# Design review: an antibody Fv against ribosomal protein bL21

The target was bL21, a protein of the large ribosomal subunit, from the Terrabacteria group. All structures and effects were computed, with each mutant judged by comparing predicted interfaces, and nothing was measured.

Target sequence: MFAIIETGGKQILVKEGQTIFIEKIEGQEGSTVKFDKVLLVGEKIGKPYLEKAYVEGVIQKQGKSKKIIVYRHNAKSTHKRKLGHRQPYTRVEVKKIVG

Starting Fv: VH: DVQLQESGPSLVKPSQTLSLTCSVTGDSITYHFWSWIRKFPGNRLEYMGYVDFKGDTTYNPSLKSRISITRDTSKNQYYLDLNSVTTEDTATYYCANLLRGYWGQGTLVTVSA VL: DIVLTQSPATLSVTPGNSVSLSCRASQSGNSLFHWYQQKSHESPRLLIKFDNKRASGIPSRFSGSGSGTDFTLSINSVETEDFGMYFCQQFDLPPNTFGGGTKLEIK

Predicted starting complex, target first:
Amino acid sequence: MFAIIETGGKQILVKEGQTIFIEKIEGQEGSTVKFDKVLLVGEKIGKPYLEKAYVEGVIQKQGKSKKIIVYRHNAKSTHKRKLGHRQPYTRVEVKKIVG
Amino acid sequence: DVQLQESGPSLVKPSQTLSLTCSVTGDSITYHFWSWIRKFPGNRLEYMGYVDFKGDTTYNPSLKSRISITRDTSKNQYYLDLNSVTTEDTATYYCANLLRGYWGQGTLVTVSA
Amino acid sequence: DIVLTQSPATLSVTPGNSVSLSCRASQSGNSLFHWYQQKSHESPRLLIKFDNKRASGIPSRFSGSGSGTDFTLSINSVETEDFGMYFCQQFDLPPNTFGGGTKLEIK
């Protein structure tokens, strides 16, 4: 069973049992999350969403990607700072596709 | 039945913009994902990009500086513009709905002086 | 970038025999694989979607299998209409890459 969901402004293909990495969502590790913006389940295609479909998952980890170094400049000074930035993400195990 | 049909010039000069139209019948382009694909001499296929149901676009990074995909929902058409072409852009161009497996017939575009 | 390597480049077979076509990804991902057939002067035809699901109207002699980085298209009892090019594609949103193809030809 597979579906396409929309989360974090992105479309993501998912299968039951698959681990996915998505834009951070709220929730504790181990908690259940529900994705109700479903574009497709198997051969059923939404226009644009399948209103009665959903995908359930379990949050496995709240993390950050590799550090990205971001330079920032103040327009009125020569002050230049090196900032570390790591993109937040949520790792989810897809448990169930209903649709 | 869903049908896709490419149209546009078959010959484009180097440095010009290649512009193609995909006309879709039997389905609305306001649903799903609508792609452009090209096939080079020697049978290599290259994904170019798509426009989604919201009108948002996603492009192959190798083409991002030169490609534009747009649509006209009132005509049920979507379009490819590829800027600054060279002879290396000579290919057969397809419009496609890859999730459903629908492809146009393809149109050969030759880039030659 | 994920590179899809198809092997063999050419496969010669006598009609009635069975064959397997290989597609290997350079790394594992969350994507699924499609298989296409393309005959001379025709558009690609979707055979297998999402690793192992036959597209509508595709004969049961075609099947897909594999996972992770290794995928196989199997054709049981090849018919003369089956000769042509076969491509794998890593399907993602957006779809990213196509394999180089396998030419299936009469022995």

Numbering runs sequentially along each chain. Binder residues carry HC (heavy chain) or LC (light chain), and residues without a prefix belong to the target.

The starting Fv sat across the target's strands and adjoining loops. HC Leu99, LC Leu32, LC Phe50 and LC Leu93 covered the strand residues Phe2, Ile4 and Leu13, while heavy-chain loops met Leu39 and the stretch from Ile45 to Pro48. Salt bridges joined HC Lys54 to Glu6, LC Lys49 to Glu43 and LC Asp51 to Lys15. This design was the first baseline.

## The strand face and Lys15

LC p.Asp51Arg replaced the CDR-L2 aspartate that paired with Lys15. Predicted binding was greatly reduced. The mutant could not be placed reliably, and the likely reason was that an attractive charge pair had become a repulsive one.

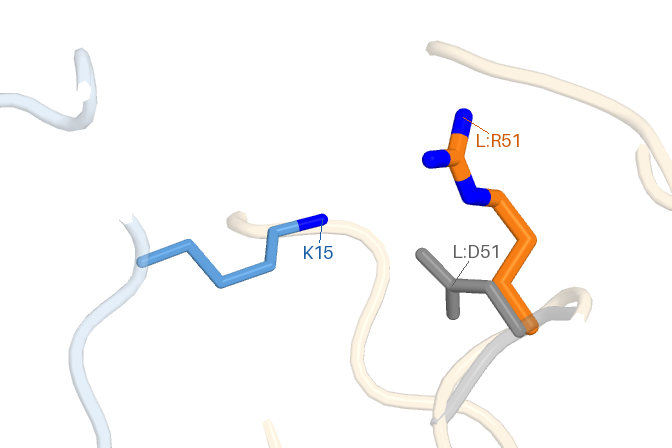
LC p.Asp51Arg is overlaid on the baseline pose beside Lys15, with the old side chain gray, the new one orange and target residues blue. Dashes in these pictures mark polar contacts in a single prediction; the text counts only contacts that most of the models share.

LC p.Phe91Leu changed a CDR-L3 residue that only grazed Leu13. It was predicted to be deleterious. No dependable pose emerged, and so marginal a contact does not explain the loss, although the ring may have supported neighbouring loops.

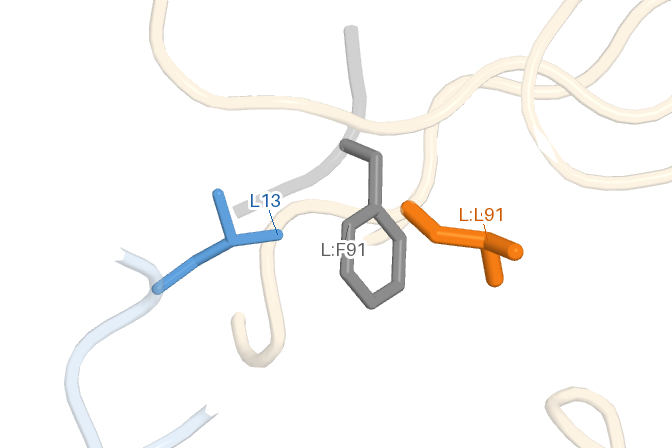
LC p.Phe91Leu is shown with Leu13.

LC p.Asn30Val removed a CDR-L1 amide that hydrogen-bonded to Gln18 and lay against it, while LC p.Phe91Tyr added a hydroxyl to the ring near Leu13. This mutant was a far poorer predicted binder. Its placement was uncertain. Valine cannot make the amide's hydrogen bond, but either substitution could have been responsible.

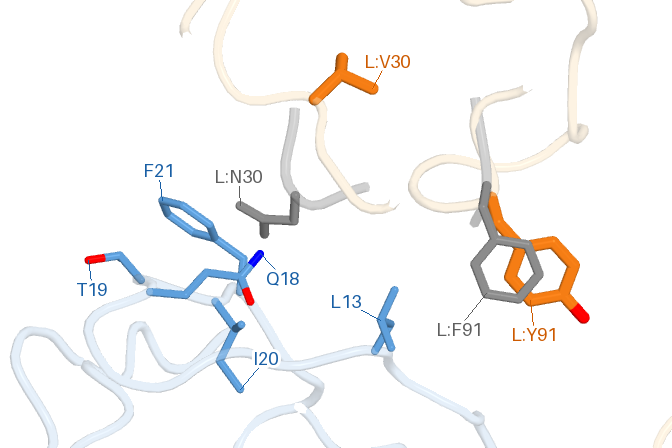
LC p.Asn30Val and LC p.Phe91Tyr are overlaid on the baseline pose near Leu13, Gln18, Thr19, Ile20 and Phe21.

HC p.Leu99Ile altered the CDR-H3 residue resting on Ile4, and LC p.Phe50Ser altered the CDR-L2 ring resting on Phe2. The modelled interaction got much weaker, leaving no trustworthy pose. Serine gave up an aromatic contact and isoleucine moved a branch closer to the backbone, so both could have disturbed the hydrophobic fit.

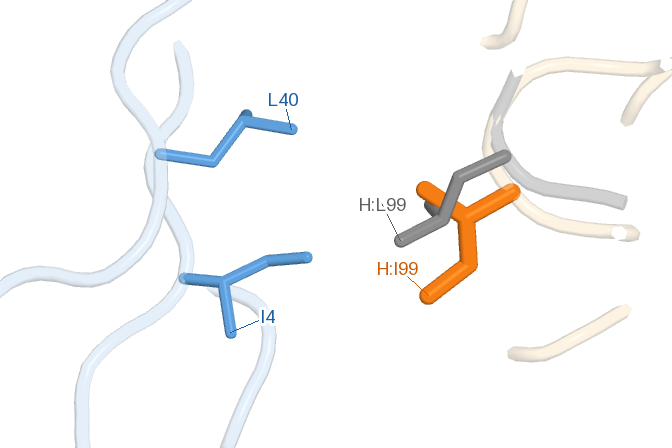
HC p.Leu99Ile is overlaid on the baseline pose near Ile4 and Leu40.

## The Lys47 loop and the Glu6 side

HC p.Tyr31Gln replaced the CDR-H1 ring lying against Lys47, together with LC p.Phe91Lys at the fringe of Leu13. The mutant underperformed heavily in silico, and its binding mode was unresolved. An aromatic face suits the long aliphatic stem of a lysine, so losing it may have mattered, as may the new charge in CDR-L3.

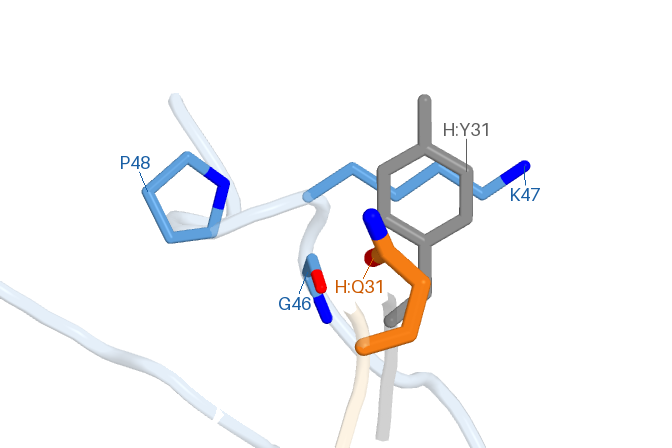
HC p.Tyr31Gln is shown with Gly46, Lys47 and Pro48.

HC p.Tyr31Phe removed just the hydroxyl from the ring on Lys47, while LC p.Lys49Ala removed the framework partner of Glu43. Predicted binding was reduced, and the pose was uncertain. The missing salt bridge was a plausible cause, though a role for the hydroxyl could not be excluded.

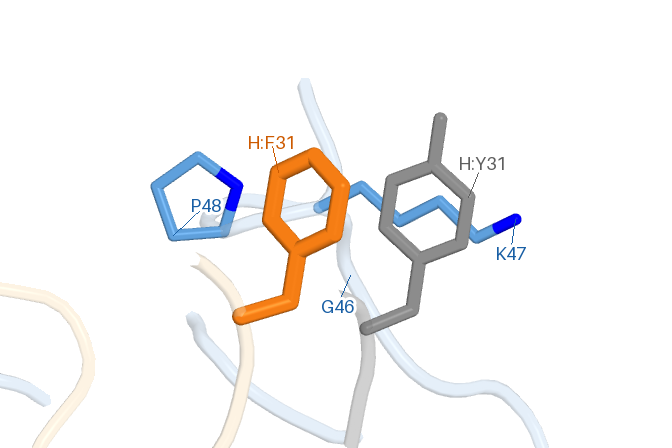
HC p.Tyr31Phe is shown with Gly46, Lys47 and Pro48.

HC p.Phe53Tyr modified the CDR-H2 ring that sat on Leu39 and Pro48. It came with LC p.Ser31Ala, at a CDR-L1 position with no consistent target contact. The pair was predicted to be beneficial, and both were carried into the new baseline.

HC Tyr53 kept the old contacts, hydrogen-bonded to Glu6 and Gln11, and also lay against Gln11 and Tyr49. LC Ala31 brushed Leu13 and Lys15. Elsewhere, HC His32 and HC Lys54 gained hydrogen bonds to the backbones of Gly46 and Gly9 respectively, and HC Phe33 reached Leu39, while the LC Asp51 salt bridge was lost. Tyrosine seemed well suited to a hydrophobic pocket with a polar rim, but neither substitution was tested alone.

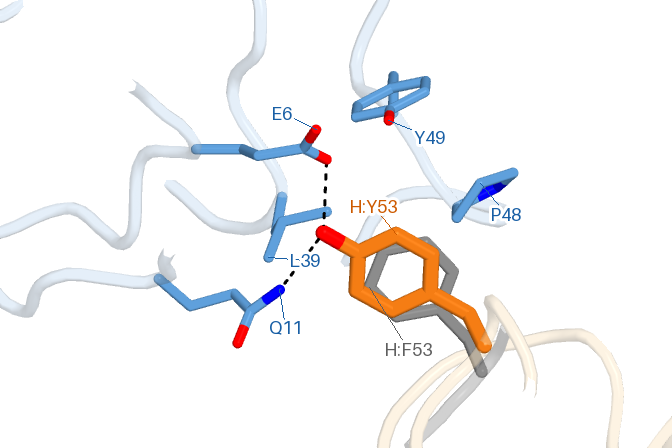
HC p.Phe53Tyr is shown with Glu6, Gln11, Leu39, Pro48 and Tyr49.

HC p.Tyr31Arg replaced a ring that now touched both Lys47 and Pro48. The modelled interaction became far weaker. No reliable pose was found, probably because a flat packing surface had given way to a flexible positive charge beside a lysine.

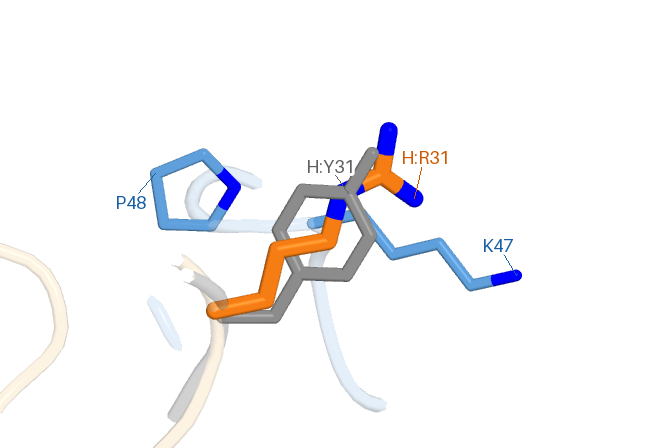
HC p.Tyr31Arg is overlaid on the baseline pose near Lys47 and Pro48.

## Around Phe2, Gln11 and Glu6

LC p.Phe50Ile exchanged the ring on Phe2 for a branched side chain, and LC p.Phe91Glu changed the residue skimming Ile4 and Leu13. The combination was predicted to be strongly deleterious, with no settled pose. Lost aromatic packing, an acid beside hydrophobic residues, or both could have accounted for it.

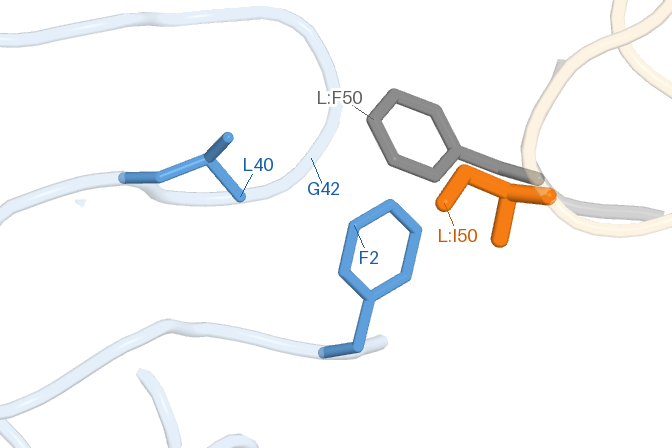
LC p.Phe50Ile is overlaid on the baseline pose near Phe2, Leu40 and Gly42.

HC p.Phe33Asp replaced the CDR-H1 ring against Gln11 and Leu39, while LC p.Asn30Tyr enlarged the residue against Gln18. The result was a much poorer predicted binder that could not be positioned with confidence. Aspartate would cover Leu39 poorly and tyrosine might have crowded Gln18, but their effects were not separated.

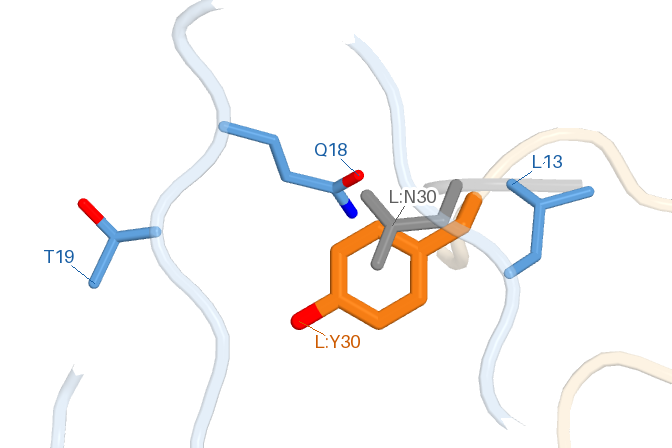
LC p.Asn30Tyr is shown with Leu13, Gln18 and Thr19.

HC p.Tyr53Gly deleted the side chain that hydrogen-bonded to Glu6 and Gln11 and nestled against Leu39, Pro48 and Tyr49. Predicted binding was sharply reduced. The pose became unreliable, as would be expected from emptying the pocket and loosening the loop. This supported the importance of the side chain as a whole, without isolating its hydroxyl.

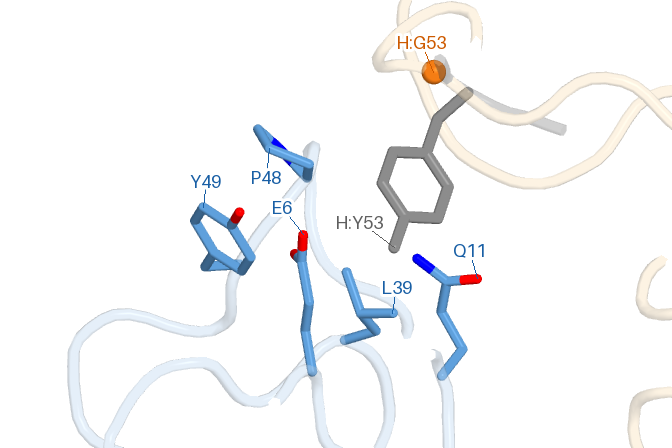
HC p.Tyr53Gly is shown with Glu6, Gln11, Leu39, Pro48 and Tyr49.

HC p.Lys54Glu reversed the CDR-H2 charge that paired with Glu6, at a residue also bonded to the Gly9 backbone. Alongside it, LC p.Asp92Tyr changed a CDR-L3 residue in glancing contact with Leu13. The mutant underperformed by a wide margin in silico and had no dependable placement. Repulsion from Glu6 was a likely contributor, although the added light-chain bulk may also have counted.

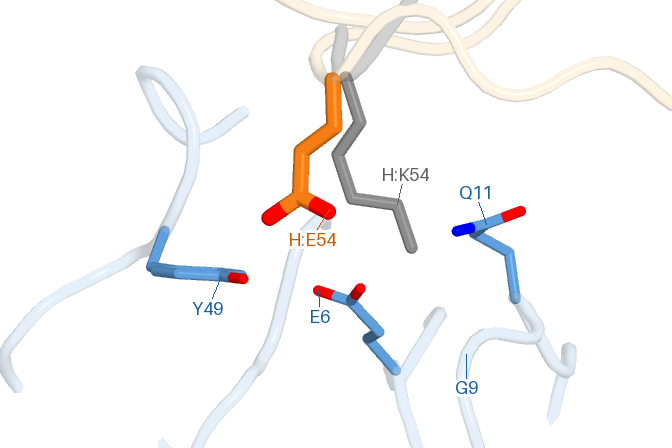
HC p.Lys54Glu is shown with Glu6, Gly9, Gln11 and Tyr49.

## CDR-H1 and CDR-L1

HC p.His32Leu replaced a histidine that leaned on Ile45 and hydrogen-bonded to the Gly46 backbone. The modelled interaction got much stronger, and this mutant became the baseline.

HC Leu32 fitted against Leu39, Leu40 and Ile45, suggesting that filling this aliphatic patch was worth more than the histidine's hydrogen bond. HC Phe33 traded Leu39 for Ile4, LC Phe50 reached Glu43, and the backbone of LC Ala31 hydrogen-bonded to Lys15. HC Lys54 lost its bond to Gly9.

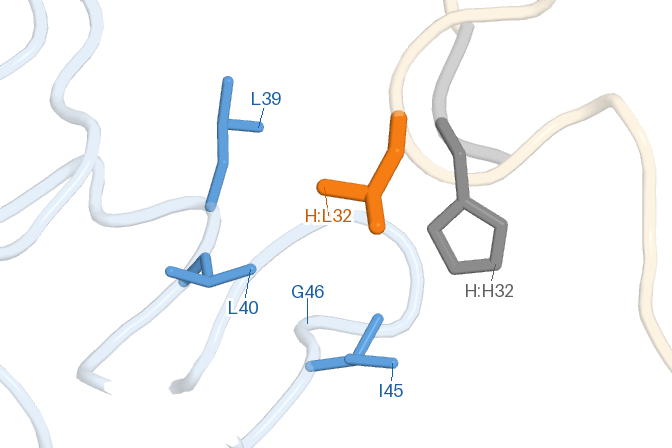
HC p.His32Leu is shown with Leu39, Leu40, Ile45 and Gly46.

LC p.Asn30Ile changed the residue resting on Gln18. It was predicted to be highly deleterious. The isoleucine made no lasting target contact. The LC Asp51 salt bridge to Lys15, which had returned in the baseline, disappeared, as did the contacts of HC Leu99 with Leu40 and LC Leu93 with Ile4. The small polar asparagine may therefore have helped seat the wider interface.

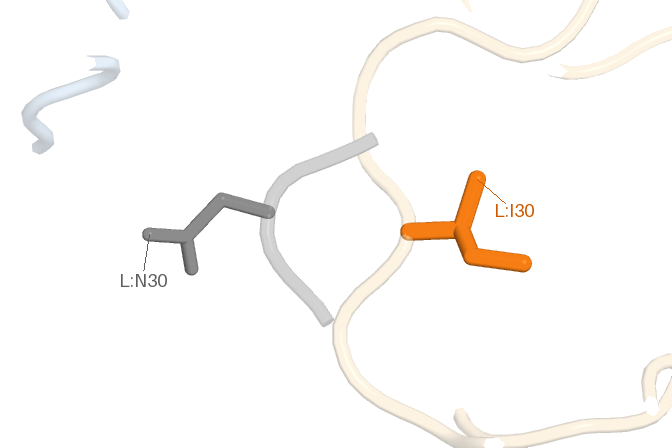
LC p.Asn30Ile is shown with the baseline binder overlaid on the mutant's pose and no target residue in drawing range.

HC p.Tyr31Arg and LC p.Asn30Ile were then combined, replacing the residues on Lys47 and Gln18 respectively. Predicted binding was again greatly reduced. The pose shifted, with HC Arg31 touching Ile45 and Lys47 but holding its positive charge near the lysine's. LC Ile30 again found no stable partner. HC Phe33 lost Ile4, LC Phe50 lost Glu43, and LC Ala31 lost its bond to Lys15. Each substitution had been unfavourable alone in silico, so both probably contributed.

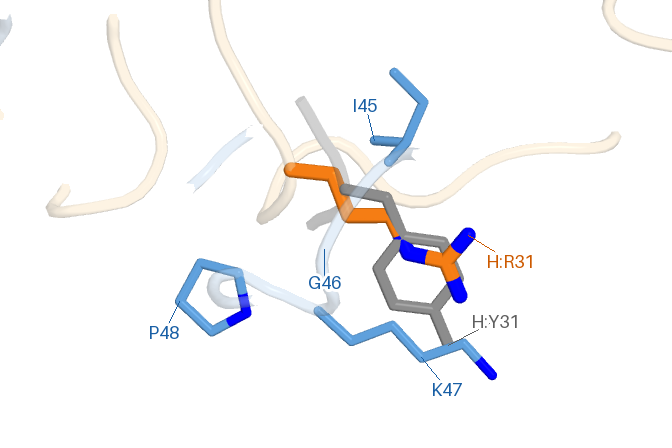
HC p.Tyr31Arg is shown with Ile45, Gly46, Lys47 and Pro48.

## The resulting complex

The best design carried HC p.His32Leu, HC p.Phe53Tyr and LC p.Ser31Ala. It was a far better predicted binder than the start, and its interface was modelled with confidence.

Final Fv: VH: DVQLQESGPSLVKPSQTLSLTCSVTGDSITYLFWSWIRKFPGNRLEYMGYVDYKGDTTYNPSLKSRISITRDTSKNQYYLDLNSVTTEDTATYYCANLLRGYWGQGTLVTVSA VL: DIVLTQSPATLSVTPGNSVSLSCRASQSGNALFHWYQQKSHESPRLLIKFDNKRASGIPSRFSGSGSGTDFTLSINSVETEDFGMYFCQQFDLPPNTFGGGTKLEIK

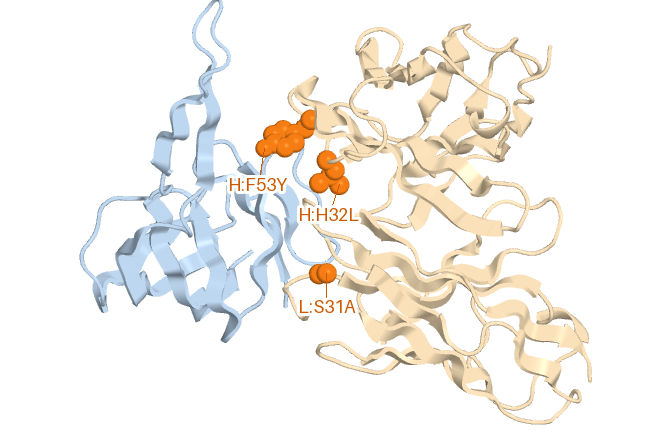
The final complex is shown with the target pale blue, the binder pale orange and the side chains differing from the start as orange spheres.

## What the predictions favored

The predictions favored hydrophobic coverage of the target's exposed nonpolar side chains. The clearest gain came from leucine at HC position 32, against Leu39, Leu40 and Ile45. Tyrosine at HC position 53 combined packing on Leu39, Pro48 and Tyr49 with hydrogen bonds to Glu6 and Gln11. HC Phe33, HC Leu99 and LC Leu93 covered Ile4, while LC Leu32 and LC Phe50 covered Phe2, though none of these was varied alone.

At the edges, the favored pattern was tyrosine at HC position 31 against Lys47, asparagine at LC position 30 against Gln18, an acid at LC position 51 for Lys15, and a base at LC position 49 for Glu43. The evidence for the last came only from a double mutant. The same was true of HC Lys54, whose Glu6 salt bridge was not among the final contacts.

The predictions argued against positive charge beside Lys15 or Lys47, removing the HC Tyr53 side chain, and hydrophobic replacements for LC Asn30. They also favored keeping LC Phe91: despite its marginal contact with the target, every mutant that changed it was a poorer predicted binder.